Reshaping a minibinder against a carboxypeptidase regulatory-like domain

The binder covers a patch of beta strands and neighbouring loops on its target, a carboxypeptidase regulatory-like domain-containing protein from Planctomycetaceae. The patch mixes exposed hydrophobic side chains with polar and positively charged ones. Nothing here is measured in an experiment: all structures and binding effects are computational predictions.

Target sequence: MLKLKILSLGILLLAGCGGATDRDATYSVKGKVIYNGSPVAQANVMFVPENGRPASGTSDDQGEFTLTTYTSGDGAQPGEHQVLVTKLEPASPNDPYATRKSLVPEKYGELKTSPLKQSINTGDNSEITIELKD

Starting minibinder sequence, 79 residues: QRNFKGKIKLFGFNPMIGGEPTQVFVWLTPKDKDAEDIDEEELEAIVKDYDDEEELEEALEEYAEEKGYDADFVFLRLN

Co-folded model of the target and the binder:
Amino acid sequence: MLKLKILSLGILLLAGCGGATDRDATYSVKGKVIYNGSPVAQANVMFVPENGRPASGTSDDQGEFTLTTYTSGDGAQPGEHQVLVTKLEPASPNDPYATRKSLVPEKYGELKTSPLKQSINTGDNSEITIELKD
Amino acid sequence: QRNFKGKIKLFGFNPMIGGEPTQVFVWLTPKDKDAEDIDEEELEAIVKDYDDEEELEEALEEYAEEKGYDADFVFLRLN
């Protein structure tokens, strides 16, 4: 096992002028996840653009999240996104591979079924609310 | 490097990695118009075949290269 450095960047590069085409512009995104009127803590949130790299975050105890695409807190690409939210019950101590129950409707956790959409602007994206319901 | 701007293909899977439920997103950016079609079942088989994140990334990158794509990934441990 040689996992010396999990730095997924063996950048022997090069040098060079920074890759001006390596990253798309991103804009700060902050929001809150609510399920049936209550905040959802510790949920995984993913914003998936039509074309480009997804942004992700985890909600806090108040259901609030901040998105990251490349560098912590840098937000998401502008445009229309499909939103995914997942939260599972804790693993069973007796069988950690047992199927874990979803604590939010499962449809929100899959690209094929999530009905959630959110547009991201090049300006203010700090009051987004993602509402889940039964 | 500049170039062809093909449609990105995005896939999502929920495997167990290292004993933990994990959401894996893979997006494949075609390098040019000759990139082959992607079969989601082949990707799913790769995702299910590995229990280690680094080994999975290497396998997905190799698969993507063989098909003519650049690959990128997001791994999220499900809470």
């Amino acid at each position: 096992m040689l996992k010396l450095k999990i730095l997924s960047l063996g950048i022997l590069l090069l040098a060079g002028c920074g890759g001006a085409t390596d990253r798309d512009a991103t804009y700060s995104v902050k929001g809150k996840v609510i399920y049936n009127g209550s905040p959802v803590a510790q949920a995984n949130v993913m914003f998936v653009p039509e074309n480009g790299r997804p942004a992700s975050g985890t909600s806090d105890d108040q259901g609030e999240f901040t998105l990251t695409t490349y560098t912590s807190g840098d937000g998401a690409q502008p445009g229309e996104h499909q939103v995914l939210v997942t939260k599972l019950e804790p693993a069973s101590p007796n069988d950690p591979y047992a199927t874990r129950k979803s604590l939010v409707p499962e449809k929100y956790g899959e690209l094929k079924t999530s009905p959630l959409k959110q547009s991201i602007n090049t300006g203010d994206n700090s009051e987004i609310t993602i509402e889940l319901k039964d | 490097q500049r170039n062809f701007k093909g449609k990105i293909k995005l896939f999502g899977f929920n495997p167990m990695i290292g004993g933990e439920p994990t959401q894996v997103f893979v997006w494949l950016t075609p390098k040019d118009k000759d990139a082959e079609d992607i079969d989601e079942e082949e990707l799913e088989a790769i995702v299910k075949d590995y229990d280690d994140e680094e080994e999975l990334e290497e396998a997905l990158e190799e698969y993507a290269e063989e098909k003519g794509y650049d690959a990128d990934f997001v791994f999220l441990r499900l809470n």

At the start, the binder's strands lay L10, F25, W27, V74 and L76 against the target's M46, V48, R53, P54, S56, L84 and L111. Binder E40 and D72 form salt bridges with target K112 and R53, respectively. Each round applies edits to the parent sequence, meaning the best design so far. Edited positions always belong to the binder, and because edits come in pairs, neither can take sole credit or blame.

Round 1 makes P21Q+Q23Y in the binder's second strand. P21 rests on target R100, while Q23 only grazes target T86 and G109. Against the parent sequence, the pair likely wins on binding and is carried forward. The binder shifts, Q21 meets target L88, and Y23 lies on target M46 and L84. Binder F25 also gains target V48 and P54. An aromatic ring plausibly covers this hydrophobic surface better than a polar glutamine can.

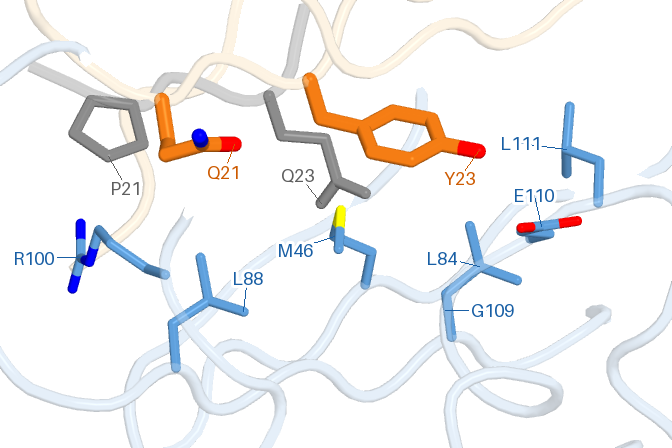
P21Q+Q23Y near target M46, L84, L88 and R100, with old side chains in gray, new ones in orange and target residues in blue. Throughout, dashed lines are the polar contacts of just the one model drawn; the text follows the consensus of the predictions, so the two can differ.

Round 2 tries E40G+D51S. E40, in the first helix, pairs with target K112, and D51, in a loop, touches and hydrogen bonds to target Y97. For binding to the target, these edits are predicted to be strongly detrimental, so the parent sequence stays. Neither new residue keeps a steady contact, and the backbone of binder G19 also lets go of target Y97. Removing both carboxylates probably costs polar anchoring, and glycine may loosen the helix.

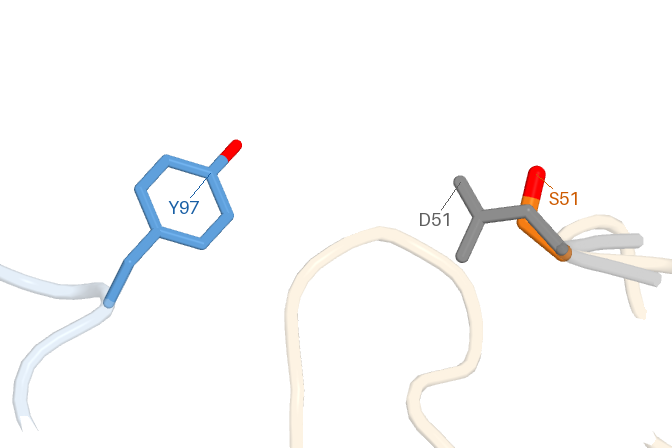
D51S beside target Y97.

Round 3 brings F11Y+F25L. F11, in the first strand, brushes target L111, whereas F25, in the second, sits among target M46, V48, P54, L84 and L111. After these edits, the binder likely binds far more loosely, and they are dropped. Y11 remains marginal, and L25 no longer reaches target V48 or L84. Hydrogen bonds to target N44 and Y97 vanish as the pose moves. Leucine may be too small to span this hydrophobic patch.

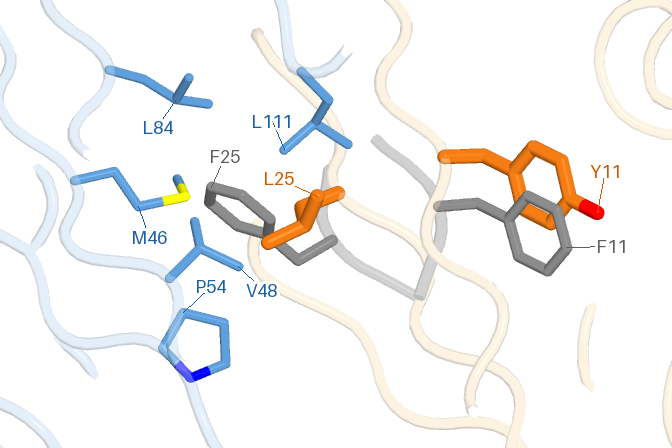
F11Y+F25L with target M46, V48, P54, L84 and L111.

For round 4, consider I8N+R77Y. I8, in a loop, and R77, in the third strand, make only glancing contact with target N51 and N44, respectively. Relative to the parent sequence, predicted affinity is raised, and both edits are kept. N8 still just skims target N51, and Y77 has no steady partner. The pose shifts, but the contacts do not explain the gain.

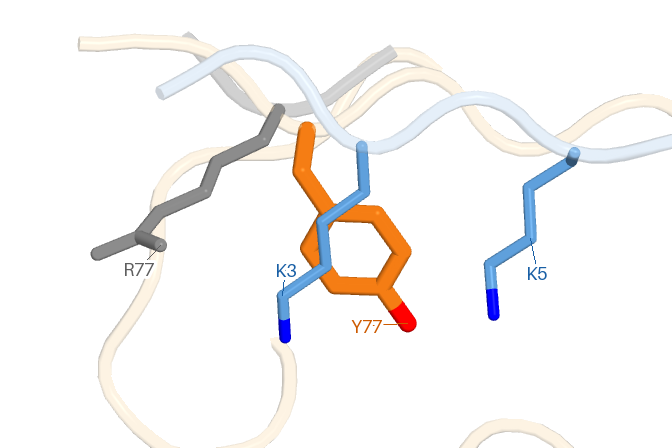
R77Y with target K3 and K5.

Round 5 introduces L76N+N79L. L76, in the third strand, leans on target M46, and the terminal N79 hydrogen bonds through its backbone to target N44. With these edits, the predicted affinity rises, giving a new parent sequence. N76 keeps target M46 and adds a hydrogen bond to target S56. L79 lies against target Q42 and T58, while its backbone bonds to target N44 and R100. Leucine seems to add packing at the edge of the site without sacrificing the backbone anchor.

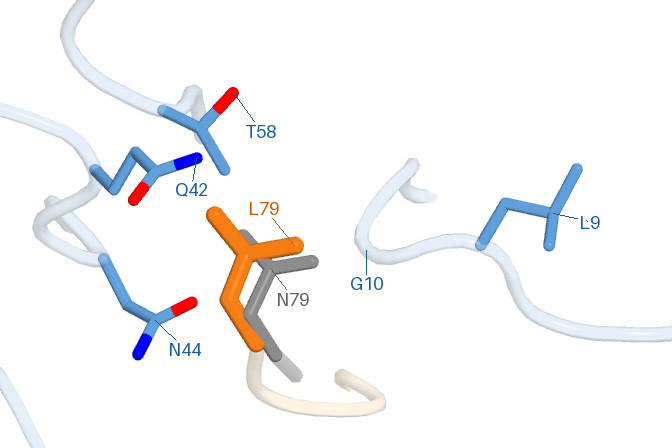
N79L near target Q42, N44 and T58.

Round 6 tests K5N+Y23M. K5, in a loop, hardly reaches target N51. Y23 covers target M46 and L84, and by now hydrogen bonds to target E110 and the backbone of target L111. Given these edits, affinity will probably decrease sharply, so they are set aside. N5 has no steady contact, and M23 retains only target L84. Methionine is hydrophobic, but it lacks the broad ring and hydroxyl that seem to suit this spot.

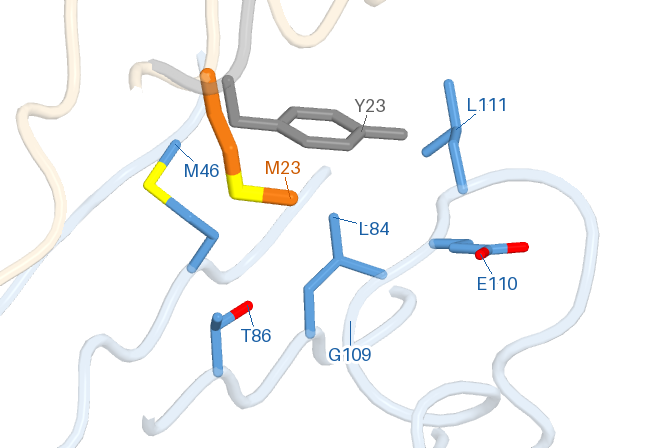
Y23M among target M46, L84, E110 and L111.

Round 7 applies Y23Q+L79N, restoring two starting residues. Y23 holds the contacts just described, and L79 rests on target Q42 and T58 with its backbone bonded to target N44 and R100. Against the parent sequence, this pair likely loses heavily on binding and is discarded. Q23 hydrogen bonds to target T86 and the backbone of target G109 but leaves target M46 and L84. N79 makes only faint contact, and the binder's hold on target Y97 slips. The new polar bonds apparently cannot replace the lost packing.

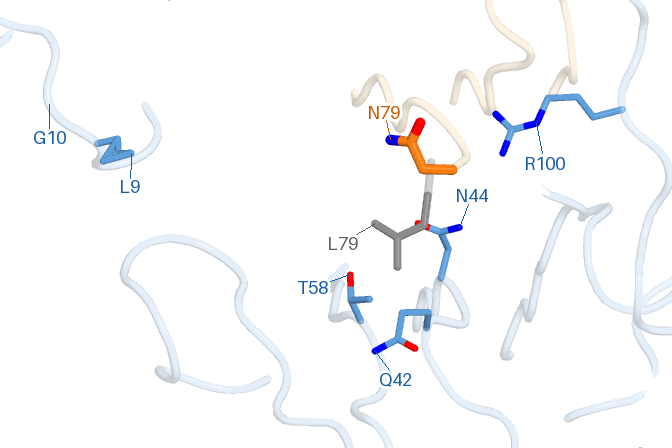
L79N with target Q42, N44, T58 and R100.

Round 8 makes L10Q+N76M. L10 touches target L111, while N76 touches target M46 and hydrogen bonds to target S56. For binding, the pair is predicted to be beneficial, and it joins the parent sequence. Q10 hydrogen bonds to the backbone of target P49 and E50, and M76 lies across target N44 and M46. In the shifted pose, binder V74 gains target P54 and binder L78 gains target L88. Glutamine's amide suits exposed loop backbone, and flexible methionine can settle along a strand. These gains seem to outweigh the hydrogen bonds lost at binder positions 19, 23 and 76.

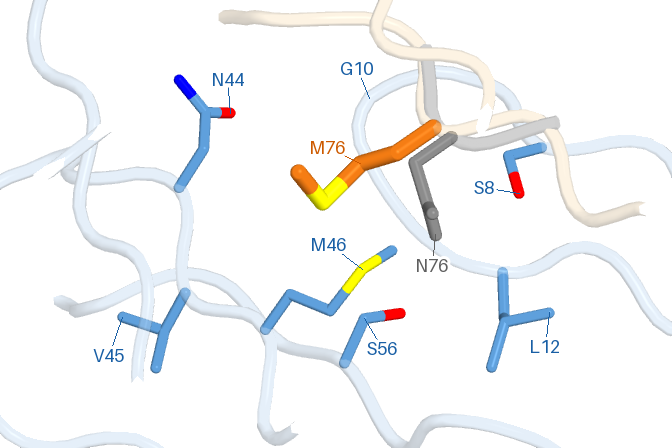
N76M beside target N44, M46 and S56.

Round 9 tries E61M+F75Q. Neither E61, in the second helix, nor F75, in the third strand, has a steady target contact. After these edits, the binder likely binds much more loosely, and the parent sequence stands. The new residues make no steady contact either, yet the pose moves, parting binder Y23 from target L84 and binder M76 from target N44. The effect may be indirect, perhaps through the binder's own fold.

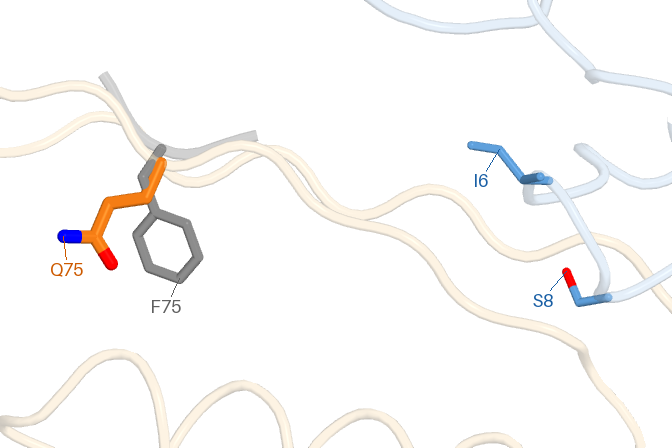
F75Q near target I6 and S8.

In round 10, consider G19Y+F73W. G19, in a loop, lightly touches target P96 and Y97, and F73, in the third strand, grazes target R53. Relative to the parent sequence, predicted affinity is greatly lowered, so neither edit stays. Y19 packs against target P96 and Y97, and W73 against target K3. These added contacts do not explain the loss, though the loop may need glycine's flexibility, or the extra bulk may unseat the binder.

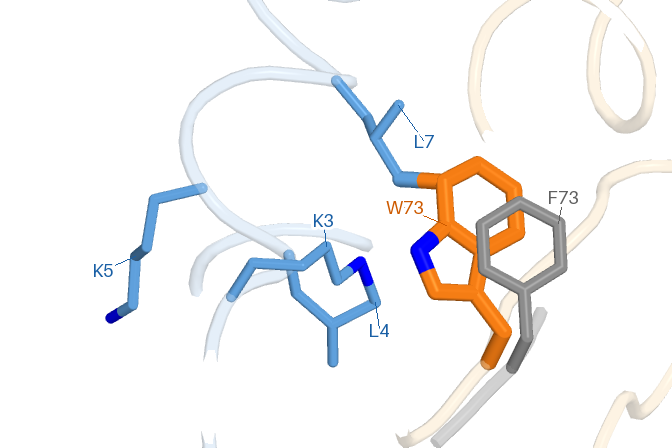
F73W with target K3, L4, K5 and L7.

Round 11 brings A71G+Y77Q, both in the third strand. A71 has no steady partner, and Y77 now brushes target I11 and N44. With these edits, the predicted affinity falls steeply, and they are dropped. G71 stays out of contact and Q77 skims target N44, while polar contacts with target Y97 and R53 return elsewhere. The interface offers no clear explanation, but glycine and glutamine both favor strands less than the residues they replace.

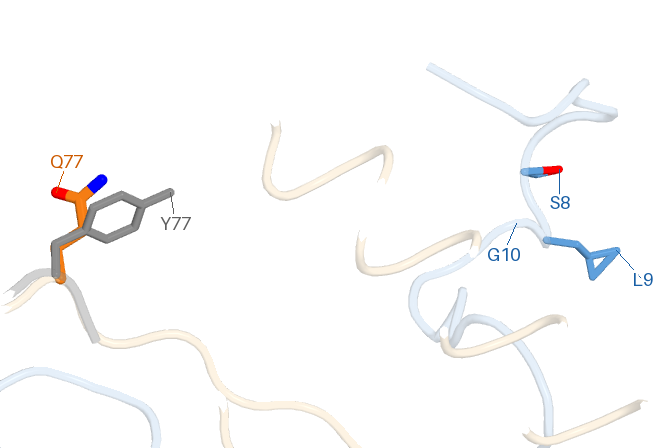
Y77Q beside target S8, L9 and G10.

Round 12 tests F73V+Y77F. F73 is in slight contact with target R53, as Y77 is with target I11 and N44. Given this pair, affinity will probably decrease a great deal, and the parent sequence is retained. Both replacements stay peripheral, but the binder shifts: its Q10 loses the backbone of target E50, and its L78 leaves target L88. Even modest chemical changes may disturb contacts some distance away.

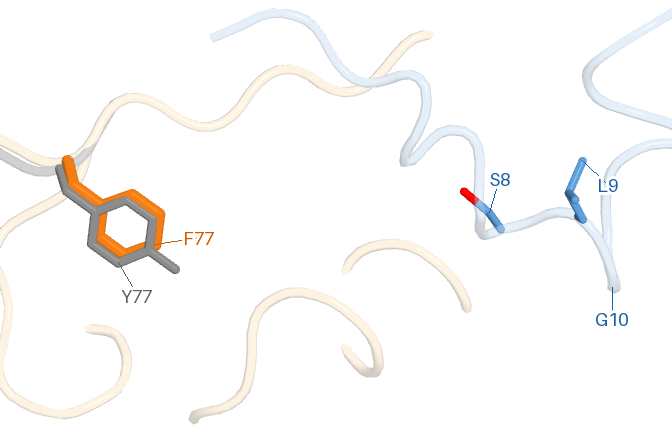
Y77F beside target S8, L9 and G10.

Round 13 introduces N8W+E57D. N8 now rests on target N51, and E57, in the second helix, just reaches target L7. Against the parent sequence, the pair likely loses by a wide margin and is not kept. D57 has no steady contact. W8 spreads over target V48, R53 and P54 and hydrogen bonds to the backbone of target G52. However, binder Q10 trades target P49 and E50 for target G109 and L111, and binder Y23 leaves target M46. The large ring probably gains its place by displacing a better arrangement.

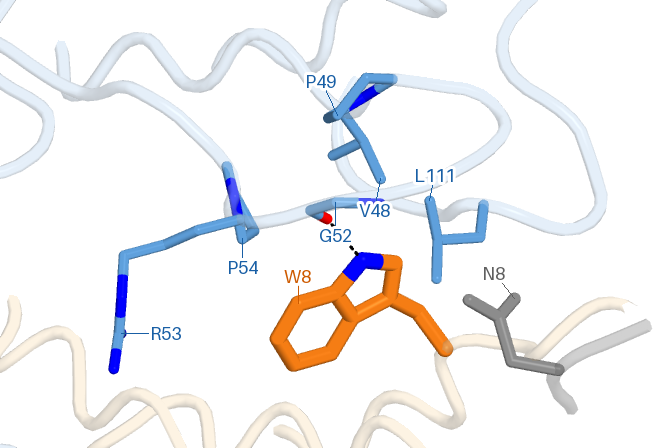
N8W near target V48, G52, R53 and P54, with the old binder laid onto the new pose.

Round 14 makes F25Y+E40K. F25 contacts target M46, V48, P54 and L111, and E40 forms its salt bridge with target K112. For binding, these edits are predicted to be highly detrimental, and they are discarded. Y25 loses target M46, and K40 has no steady partner. A hydroxyl may fit poorly in the hydrophobic patch, and the new lysine would be expected to repel target K112.

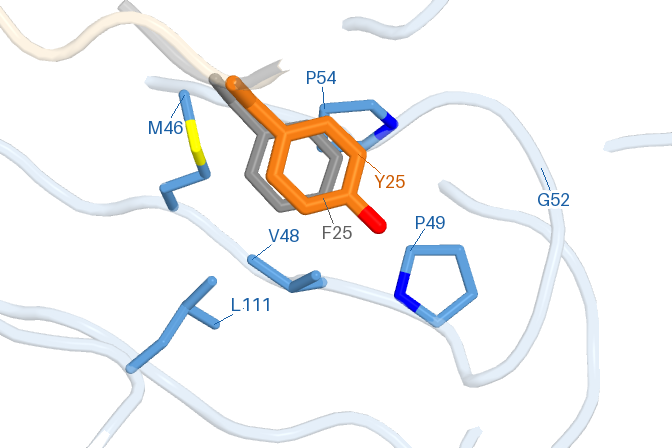
F25Y among target M46, V48, P54 and L111.

Round 15 applies Y77K+L78T. Y77 skims target I11 and N44, while L78, in the terminal loop, lies on target N44 and L88. After these edits, the binder likely binds far more loosely, leaving the parent sequence in place. K77 makes a backbone hydrogen bond to target N44, but binder L79 loses its own, and T78 keeps only target L88. The shorter threonine probably covers less surface, and the tail seems to be reseated less favorably.

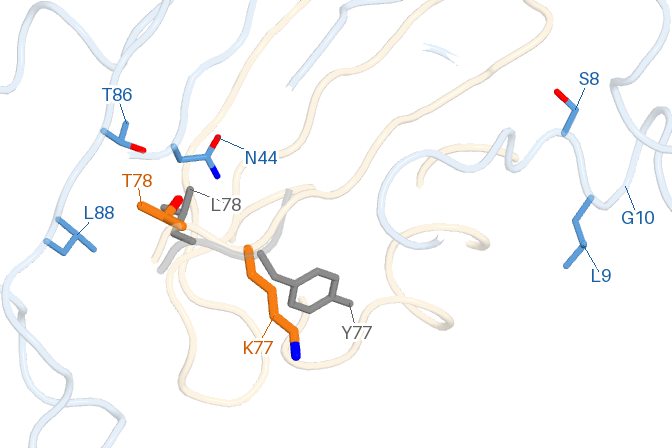
Y77K+L78T with target N44, T86 and L88.

For round 16, consider E40D+Y77M. E40 pairs with target K112, and Y77 is again at the fringe of target I11 and N44. Relative to the parent sequence, predicted affinity is lowered, though less steeply than in the other losses, and the edits are dropped. D40 only grazes target K112, M77 grazes target N44, and binder F25 loses target M46. Aspartate keeps the charge but appears too short to hold the salt bridge.

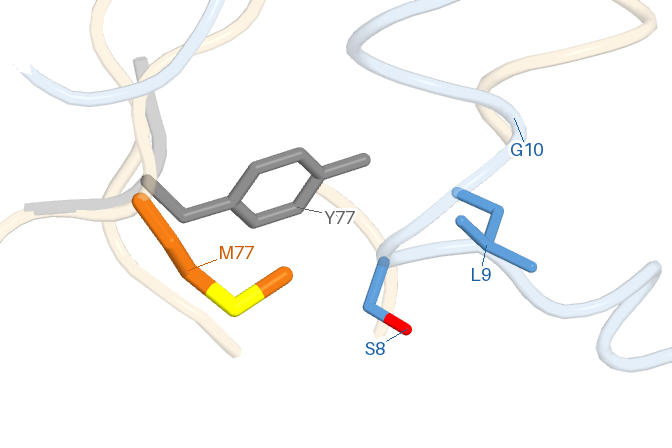
Y77M near target S8, L9 and G10.

Round 17 tries E61L+D72E. Neither E61 nor D72, in the third strand, has a steady target contact in the parent sequence. With these edits, the predicted affinity falls sharply, so they are not adopted. L61 stays out of contact, and E72 touches target L13. Hydrogen bonds to target Y97 return, but binder V74, M76 and L78 lose target P54, N44 and L88, respectively. Weakened packing along this strand and the tail may account for the result.

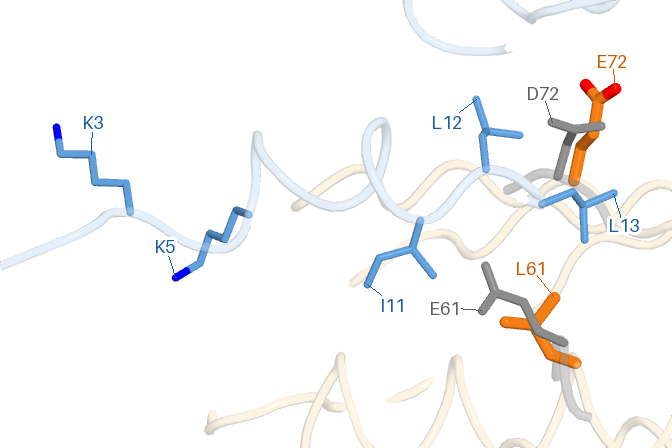
E61L+D72E with target K3, K5, I11, L12 and L13.

The best design overall comes from round 8 and carries I8N+L10Q+P21Q+Q23Y+L76M+R77Y+N79L relative to the start. It is predicted to bind far better than the starting design, and its interface is modelled with confidence.

Final sequence: QRNFKGKNKQFGFNPMIGGEQTYVFVWLTPKDKDAEDIDEEELEAIVKDYDDEEELEEALEEYAEEKGYDADFVFMYLL

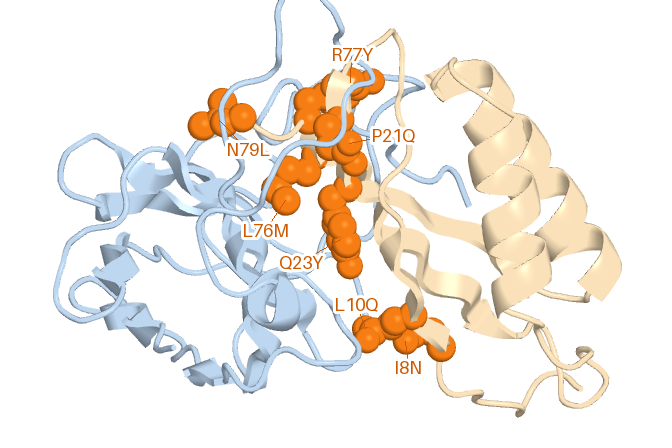
The whole final complex, with the target in pale blue, the binder in pale orange and side chains that differ from the start as orange spheres.

The predictions favor a binder that covers the target's hydrophobic strand surface with aromatic rings: binder Y23 over target M46 and L84, and binder F25 over target M46, V48, P54 and L111. Binder W27 and V74, never varied, extend this cover around target R53 and P54. Toward the other edge, hydrophobic side chains at binder positions 76, 78 and 79 meet target Q42, N44, M46, T58 and L88, with the terminal backbone bonded to target N44 and R100. The favored polar anchors are glutamine at binder position 10, for the backbone of target P49 and E50, and glutamate at binder position 40, with the charge and reach for target K112.

Since every edit has a partner, the cautions are inferences too. The predictions argue against giving up the ring at binder position 23, shrinking or adding a hydroxyl to binder F25, losing the salt bridge, or forcing large rings into binder positions 8 and 19. They also favor keeping binder F73, F75 and Y77, although these have little or no target contact. Extra contacts at the rim appear to be worth little when they unsettle the central packing.